# Editing an antibody Fv against a Streptomyces regulator

The site on this target, a predicted transcriptional regulator from Streptomyces, poses a problem of mixed chemistry. Lysines and arginines lie among acidic and nonpolar side chains, and a binder must pay for any charge it takes out of water. All structures and binding effects here are computed estimates that would need experimental confirmation.

Target: MRPLGELEAEIMNRLWTWGRPATARDVLVDLGRTRSIAYSTVKTVAEILHRKGLLRREKQGRAWLYEPTCTRQQYTASLMQDALGDNPDPAGALLSFVERMSADEVEALRSALRAAKRRSGT

Starting Fv: VH: EVQLQQSGAEIVRSGASVKLSCAASGFTSDDVYIHWVKQRPEQGLEWIGWINLEDGVAAYAPKFQGKATMTADTSSNTAYLQLSRLTSEDTAVYFCNGREYSGYDIEMSYWGQGTTLTVSS VL: DVLMTQTPLSLPVSLGDQASISCRSSQSLLAFNGNNLLEWYLQKPGQSPKLLIYKASNRYSGVPDRFSGSGSGTDFTLKISRVEAEDLGVYYCFQNVDIPYTFGGGTKLEIK

Backbone model:
């Protein structure tokens, strides 16, 4: 899957942060605090994100409410999986990735591996 | 029955503008997208953009920004495609395609009959 | 832009034959929800295109079951199990994952 474009990311990040369904107008109001942007542009990109399966939508009254279909962490994991799946040597790629980590990041990885093992240990 | 009636063939001088129409009827919801598609005989099918008939929100292929302007009239359920500064490259058949979705499934997809545009020098 | 490459450009058949048309995209058409945003169209001479298949494998309402679509990511196939005279024309694949949406160059299904 292709990484998000700039406006796609700005929309997704706001919806992930807010943690509630929102309209294209809600997103426009917040984006408009720092930049000039048209409603039609925000609405078009929200519809594209819906078509890509990153947003679900529900009509309430005359407006669409948008909500992410995944968490930010799930989206990031999908990108990591795609990058790994494209590499003919995934073990080598993982080793190189771990070698670049800080001590705090390595400990977070160890904790995540322990948690994942408990979920799959049946 | 769903129908998309397109306006008749046009012969227009180079440099002028033209406005093509696509009148929609029989769709079951307010949320209908009209896609415009250009076909030149030697170049196949080319997507111009879509417009939502309810609110007029549109997306364009970058190649057609500045060339094409899509509008919608909700009272008549009609979409319009305006082409400006016509050249011989604009000589083509222009189709409209009306779409309704149910979730991610295509509930309805209907095509107009096409409008032939000929740009004369 | 996503480049859509169809093969073959021309496919001569006898009526009743099986036919297979390939479409390759320059980028993955797989959306986040697992849908491949790939459509197949038939355009008969002098007519508008007609939708056959959406989401790579879903037949549009009213399309005969001799048409089937398959594939994922960048490689897609349309199959016709028993070609009939009404199936002759030009077949196009179409991606609607990234703007601009793009068509393949077409495959002409014609009688030997």
């Amino acid at each position: 899957m292709r990484p998000l474009g700039e406006l796609e990311a700005e929309i997704m990040n706001r919806l992930w942060t807010w943690g509630r369904p929102a309209t294209a107008r809600d997103v426009l109001v917040d984006l408009g605090r720092t930049r000039s942007i048209a409603y039609s542009t925000v609405k078009t990109v929200a519809e594209i994100l819906h078509r890509k399966g990153l947003l679900r939508r529900e009509k309430q009254g005359r407006a669409w409410l948008y909500e992410p279909t995944c968490t930010r962490q799930q989206y990031t994991a999908s990108l990591m999986q795609d990058a790994l799946g494209d590499n003919p040597d995934p073990a080598g790629a993982l080793l190189s990735f771990v070698e670049r980590m800080s001590a705090d990041e390595v400990e977070a990885l160890r904790s995540a591996l322990r948690a994942a093992k408990r979920r799959s240990g049946t | 029955e769903v129908q998309l009636q397109q306006s008749g063939a046009e012969i227009v001088r180079s440099g002028a503008s033209v406005k093509l129409s696509c009148a929609a009827s029989g769709f079951t919801s307010d949320d209908v997208y009209i896609h415009w598609v250009k076909q030149r005989p030697e170049q196949g099918l080319e997507w111009i953009g879509w417009i939502n008939l309810e609110d007029g929100v549109a997306a364009y292929a970058p190649k057609f920004q500045g060339k094409a302007t899509m509008t919608a009239d909700t009272s008549s359920n009609t979409a319009y495609l305006q082409l400006s500064r016509l050249t011989s490259e604009d000589t083509a058949v222009y189709f409209c395609n009306g779409r309704e979705y149910s979730g991610y499934d295509i509930e309805m997809s209907y095509w107009g009959q096409g409008t032939t545009l000929t740009v004369s020098s | 832009d996503v480049l859509m490459t169809q093969t073959p450009l021309s496919l001569p058949v006898s009526l009743g034959d099986q036919a297979s048309i390939s479409c390759r995209s320059s980028q993955s058409l797989l959306a986040f929800n697992g849908n491949n945003l790939l459509e197949w169209y038939l355009q008969k001479p002098g007519q508008s295109p007609k939708l056959l298949i959406y989401k790579a494998s879903n037949r549009y309402s009213g399309v005969p079951d001799r048409f089937s679509g398959s594939g994922s990511g960048t490689d897609f196939t349309l199959k016709i199990s028993r070609v009939e005279a009404e199936d002759l024309g030009v077949y196009y694949c179409f991606q609607n994952v990234d703007i601009p949406y793009t068509f393949g160059g077409g495959t002409k299904l014609e009688i030997k």

Numbering is sequential along each chain. Binder residues carry VH or VL, and all others are the target's.

## Round 1: VH Asp31 to Trp, VH Tyr33 to Gln

With these two CDR-H1 edits, the Fv is likely a far poorer binder than the running best, our starting design. VH Asp31 normally pairs with Arg57 and rests against Trp64, while VH Tyr33 hydrogen-bonds to Glu47. Tryptophan cannot form the salt bridge, and glutamine has less reach, but the variant has no reliable pose to apportion blame.

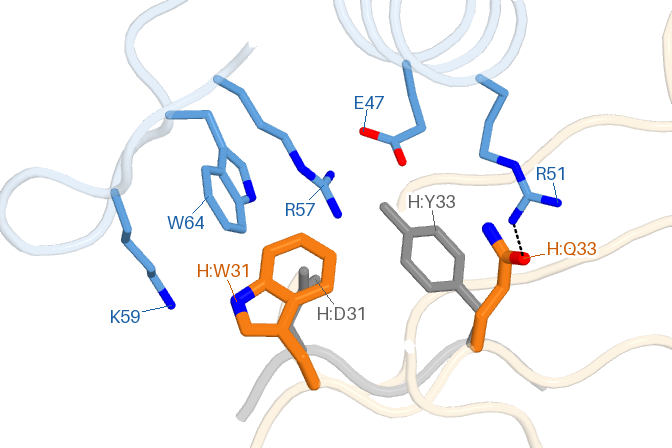
VH Asp31 to Trp and VH Tyr33 to Gln near Glu47, Arg57 and Trp64, with old side chains gray, new ones orange and target residues blue. Only one of the repeated predictions is pictured each time, with dashes for its possible hydrogen bonds; a bond that most other predictions lack is treated as absent in the text.

## Round 2: VH Asp55 to Glu, VH Tyr101 to Phe

This variant is predicted to bind far worse, despite the conservative chemistry. One edit lengthens the CDR-H2 acid that pairs with Lys43; the other removes a CDR-H3 hydroxyl from a residue hydrogen-bonded to Arg51. Either could matter, and no dependable complex emerges.

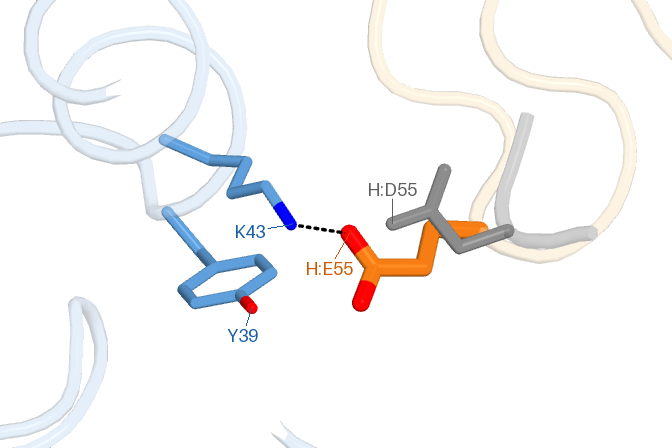
VH Asp55 to Glu beside Tyr39 and Lys43.

## Round 3: VH Ser109 to Asp

The computed verdict on this CDR-H3 edit is reduced binding. Neither side chain holds a steady target contact, but VH Tyr104 loses its hydrogen bond to the Leu55 backbone, suggesting an indirect effect on the loop.

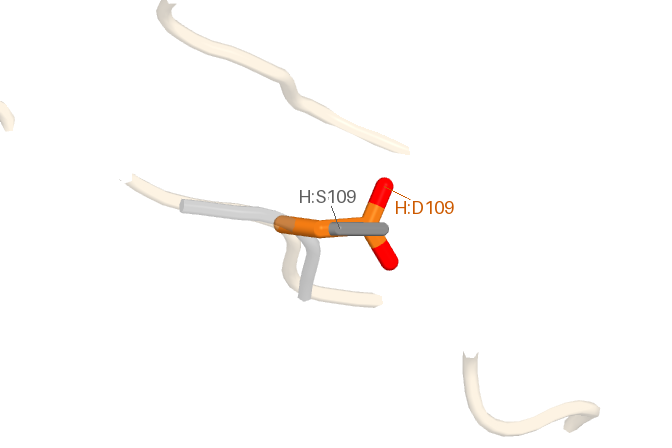
VH Ser109 to Asp, with no target residue close enough to draw.

## Round 4: VH Tyr33 to Asn, VL Ala31 to Phe

The modelled interface for this pair is far worse than that of the running best. Asparagine may fall short of Glu47, and phenylalanine may crowd a CDR-L1 spot where alanine just grazes Lys52. The pose is too uncertain to tell.

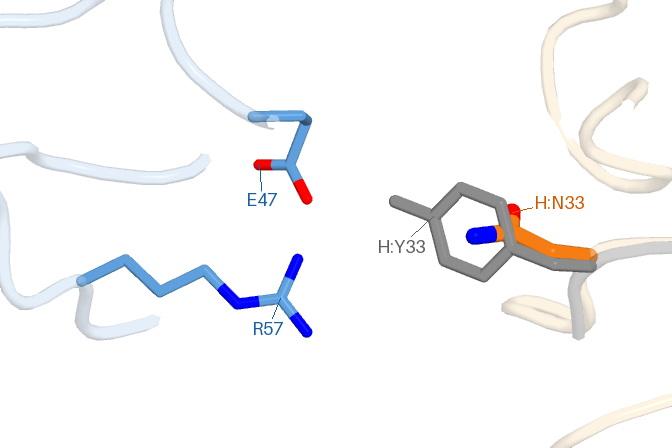
VH Tyr33 to Asn near Glu47 and Arg57, with the variant laid onto the earlier design's pose.

## Round 5: VH Tyr104 to Ile, VL Asn96 to Leu

The binder bearing these edits is expected to hold the target far less well. VH Tyr104 lies against His50 and hydrogen-bonds to the backbone of His50 and Leu55, which an isoleucine side chain cannot do. VL Asn96 has no steady contact, though it could support CDR-L3. The variant finds no convincing pose.

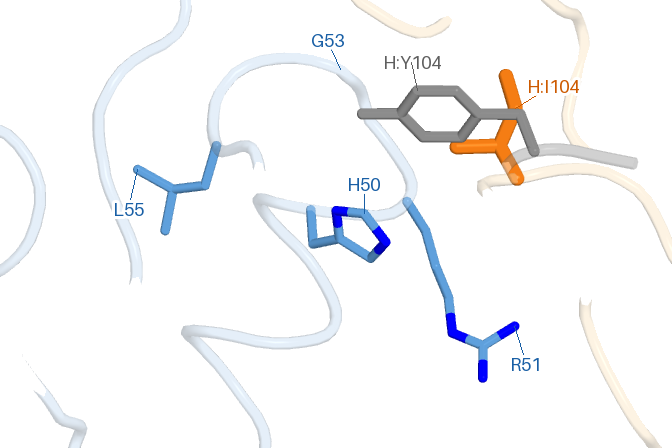
VH Tyr104 to Ile near His50, Arg51 and Leu55.

## Round 6: VH Ala59 to Gly, VL Phe32 to Ile

These edits likely make a far poorer binder, again without a trustworthy pose. VH Ala59 only brushes Thr44, whereas VL Phe32 nestles among Met1, Leu54, Cys70, Tyr75 and Ser78. Losing that ring is a plausible cause, though glycine may also loosen CDR-H2.

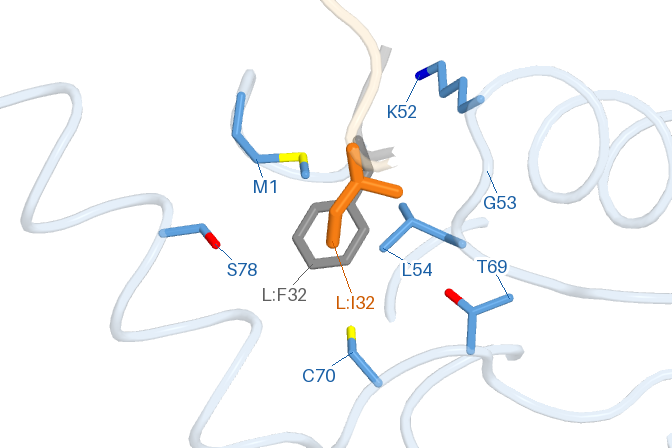
VL Phe32 to Ile near Met1, Leu54, Cys70 and Ser78.

## Round 7: VL Tyr101 to Glu

This CDR-L3 variant is predicted to bind better. The tyrosine hardly reaches Arg51, while glutamate forms a salt bridge with it, which probably explains the gain. The edit is carried forward.

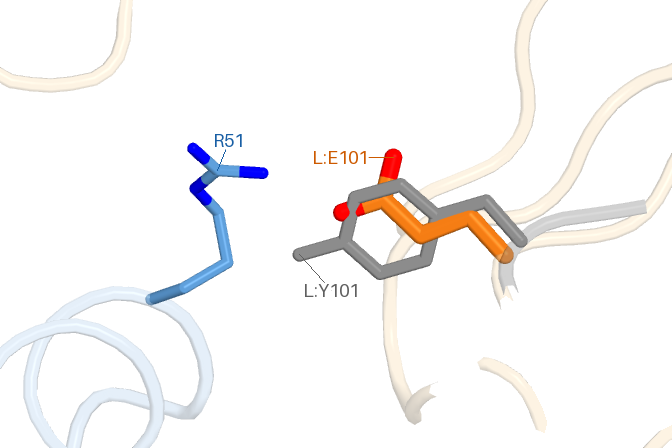
VL Tyr101 to Glu beside Arg51.

## Round 8: VH Ser109 to Asp, VL Ile99 to Leu

The computed verdict is improved binding, and both edits stay. VL Leu99 lies against Ile48 as isoleucine did, and VH Asp109 still has no steady contact. Elsewhere, VL Asn33 gains packing and a backbone hydrogen bond with Lys52, while the bond from the VH Ala58 backbone to Thr44 and the salt bridge from VL Asp98 to Lys52 drop out. VH Asp31 also sits near the like-charged Glu47.

These mixed changes do not clearly explain the gain. Leucine is tempting to credit after round 3, but the background has changed too.

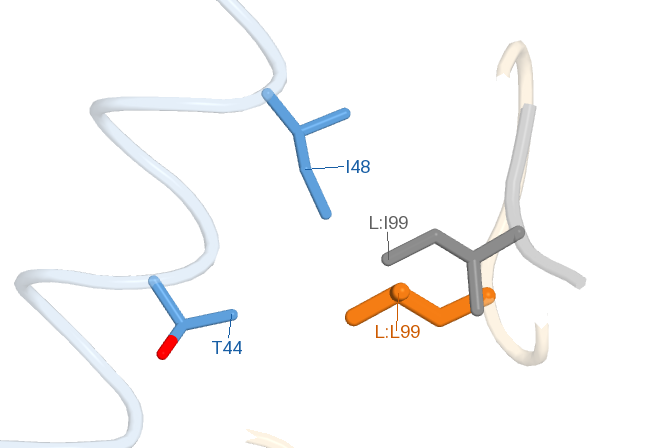
VL Ile99 to Leu near Thr44 and Ile48.

## Round 9: VH Asn52 to Asp, VL Glu101 to Phe

The modelled interface is better than that of the running best, so both edits are kept. VH Asp52 forms a salt bridge with Lys43, where asparagine had no steady contact. VL Phe101 gives up the Arg51 bridge to pack against Ile48.

VH Trp50 also meets Ile48, and VH Tyr33 now hydrogen-bonds to Lys43 and leans on Glu47, although some packing on His50, Arg51 and Lys52 is lost. Charge pairing and nonpolar burial could both contribute.

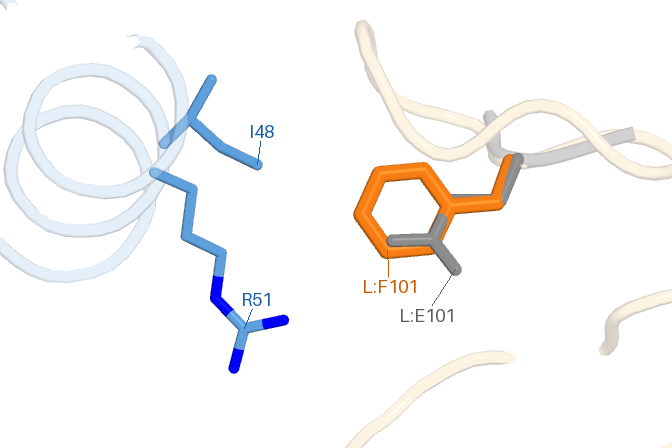
VL Glu101 to Phe near Ile48 and Arg51.

## Round 10: VH Asp30 to Asn

The binder bearing this CDR-H1 edit is expected to hold about as well as the running best, which stays. The aspartate only skims Lys59 and asparagine makes no steady contact, so this peripheral charge seems dispensable.

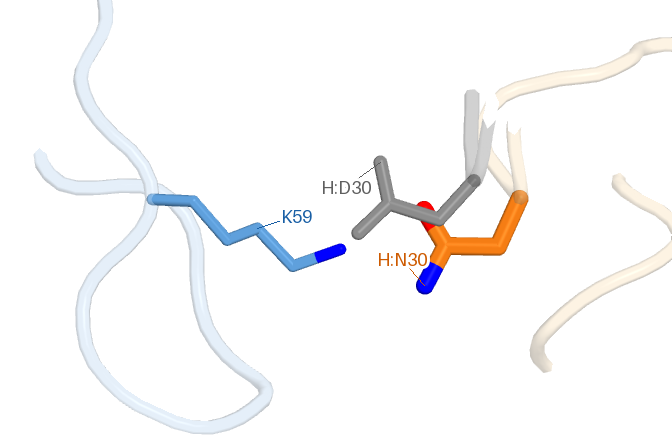
VH Asp30 to Asn near Lys59.

## Round 11: VH Asp31 to Asn, VH Glu54 to Pro

This pair likely gives a far poorer binder. VH Asn31 keeps the Trp64 contact and avoids repelling Glu47, but offers Arg57 a hydrogen bond in place of a salt bridge. Proline removes glancing contacts with Lys59 and Arg62 and may distort CDR-H2. VH Tyr33 also loses its bond to Lys43. Neither edit can be singled out.

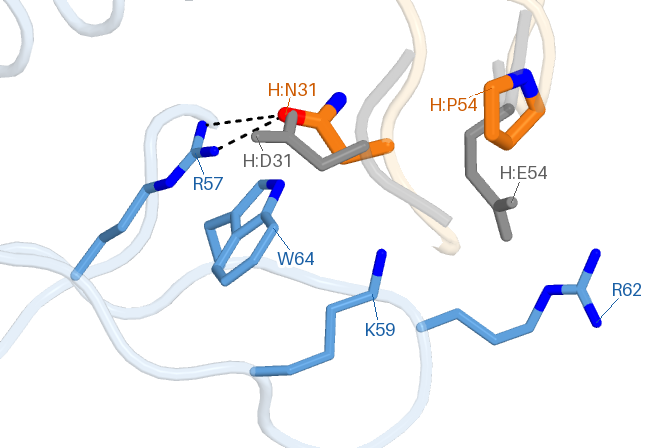
VH Asp31 to Asn and VH Glu54 to Pro near Arg57, Lys59, Arg62 and Trp64.

## Round 12: VH Ala59 to Gln, VL Asp98 to Lys

This variant is predicted to bind far worse. VH Gln59 gains a hydrogen bond and packing with Thr44. In the running best, however, VL Asp98 pairs with Arg2 and, once again, Lys52, despite nearby Glu8. Lysine holds no steady contact there, so charge reversal is the likelier culprit.

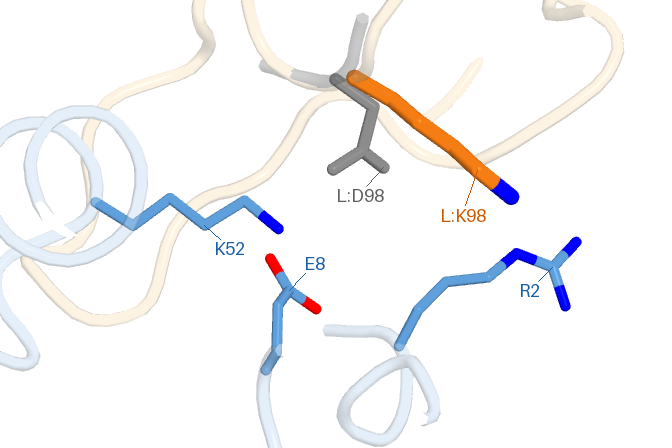
VL Asp98 to Lys near Arg2, Glu8 and Lys52.

## Round 13: VH Asp31 to Thr, VH Asp55 to Gly

The computed verdict is sharply reduced binding, with no reliable pose. Together the edits remove acidic partners of Arg57 and Lys43, plausibly weakening two anchors at once.

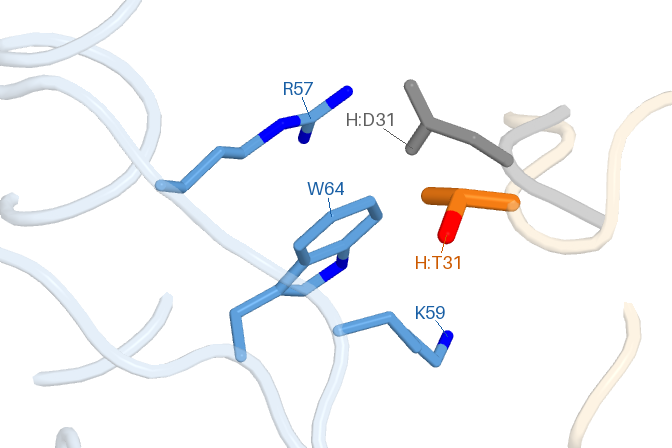
VH Asp31 to Thr near Arg57, Lys59 and Trp64, with the variant laid onto the earlier design's pose.

## Round 14: VH Thr28 to Ile

The modelled interface roughly equals that of the running best. Neither residue at this CDR-H1 position steadily touches the target, and added packing elsewhere, on Thr44 and Lys52, brings no clear benefit. The edit is dropped.

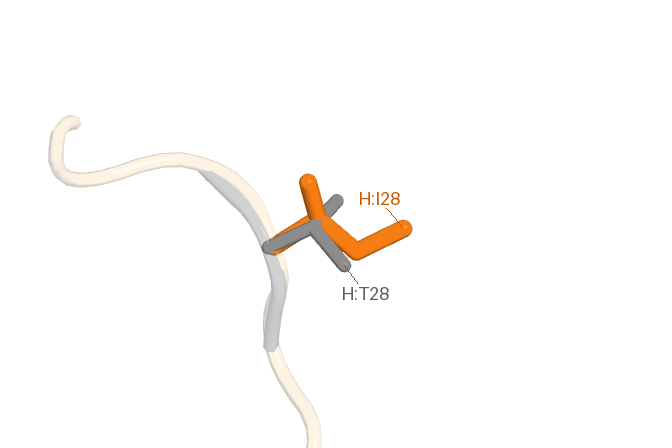
VH Thr28 to Ile, with no target residue close enough to draw.

## Round 15: VL Phe32 to Val

The binder bearing this edit is expected to hold less well. Valine keeps the backbone hydrogen bond to Lys52 and touches Met1 and Leu54, but loses Cys70, Tyr75 and Ser78. It apparently underfills the pocket, consistent with the isoleucine variant in round 6.

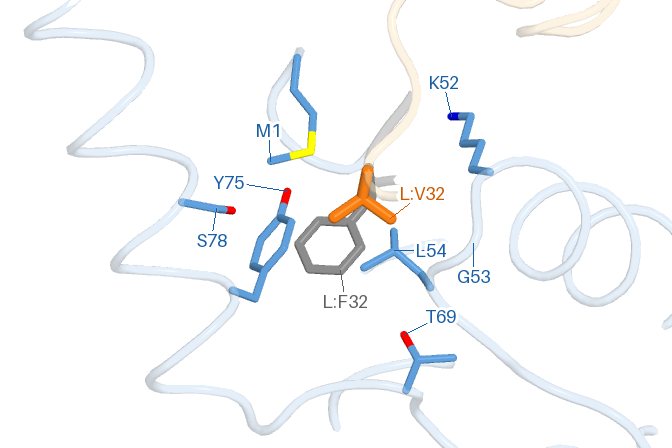
VL Phe32 to Val near Met1, Leu54, Tyr75 and Ser78.

## Round 16: VH Asp52 to Tyr, VH Val57 to Ala

These CDR-H2 edits leave the binder likely on par with the running best, and are not kept. VH Tyr52 trades the Lys43 salt bridge for a hydrogen bond to Trp64, and VH Tyr33 loses Lys43 too. VH Ala57 still touches Ser40 and Lys43 but releases Tyr39, which VH Asp55 picks up. The exchanges seem to cancel.

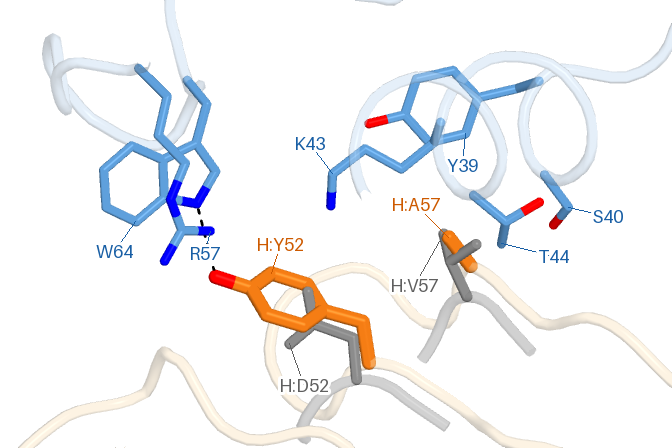
VH Asp52 to Tyr and VH Val57 to Ala near Tyr39, Ser40, Lys43 and Trp64.

## What this target wants

The overall best comes from round 9 and carries VH Asn52 to Asp, VH Ser109 to Asp, VL Ile99 to Leu and VL Tyr101 to Phe. It has a confidently modelled interface and is predicted to bind far better than the start.

Final Fv: VH: EVQLQQSGAEIVRSGASVKLSCAASGFTSDDVYIHWVKQRPEQGLEWIGWIDLEDGVAAYAPKFQGKATMTADTSSNTAYLQLSRLTSEDTAVYFCNGREYSGYDIEMDYWGQGTTLTVSS VL: DVLMTQTPLSLPVSLGDQASISCRSSQSLLAFNGNNLLEWYLQKPGQSPKLLIYKASNRYSGVPDRFSGSGSGTDFTLKISRVEAEDLGVYYCFQNVDLPFTFGGGTKLEIK

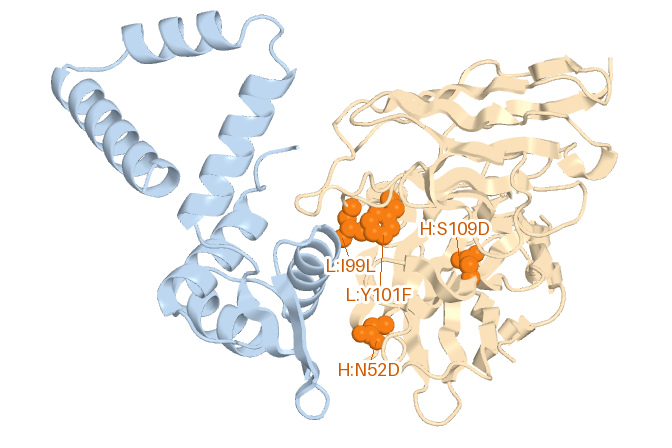
The whole final complex, with the target pale blue, the binder pale orange and side chains that differ from the start as orange spheres.

The predictions favor acids facing the target's basic residues: VH Asp31 at Arg57, VH Asp55 at Lys43, and VL Asp98 at Arg2 and Lys52. VH Asp52 adds another, though it appears replaceable when other contacts compensate.

They also favor a large ring at VL Phe32, nonpolar cover for Ile48 from VH Trp50, VL Leu99 and VL Phe101, and hydrogen-bonding aromatics at VH Tyr33 and VH Tyr104. VL position 101 can alternatively offer an acid to Arg51.

Shrinking VL Phe32 is disfavored. So are removing the anchoring acids, reversing the charge of VL Asp98 and replacing the contacting VH tyrosines, although that evidence comes from paired edits.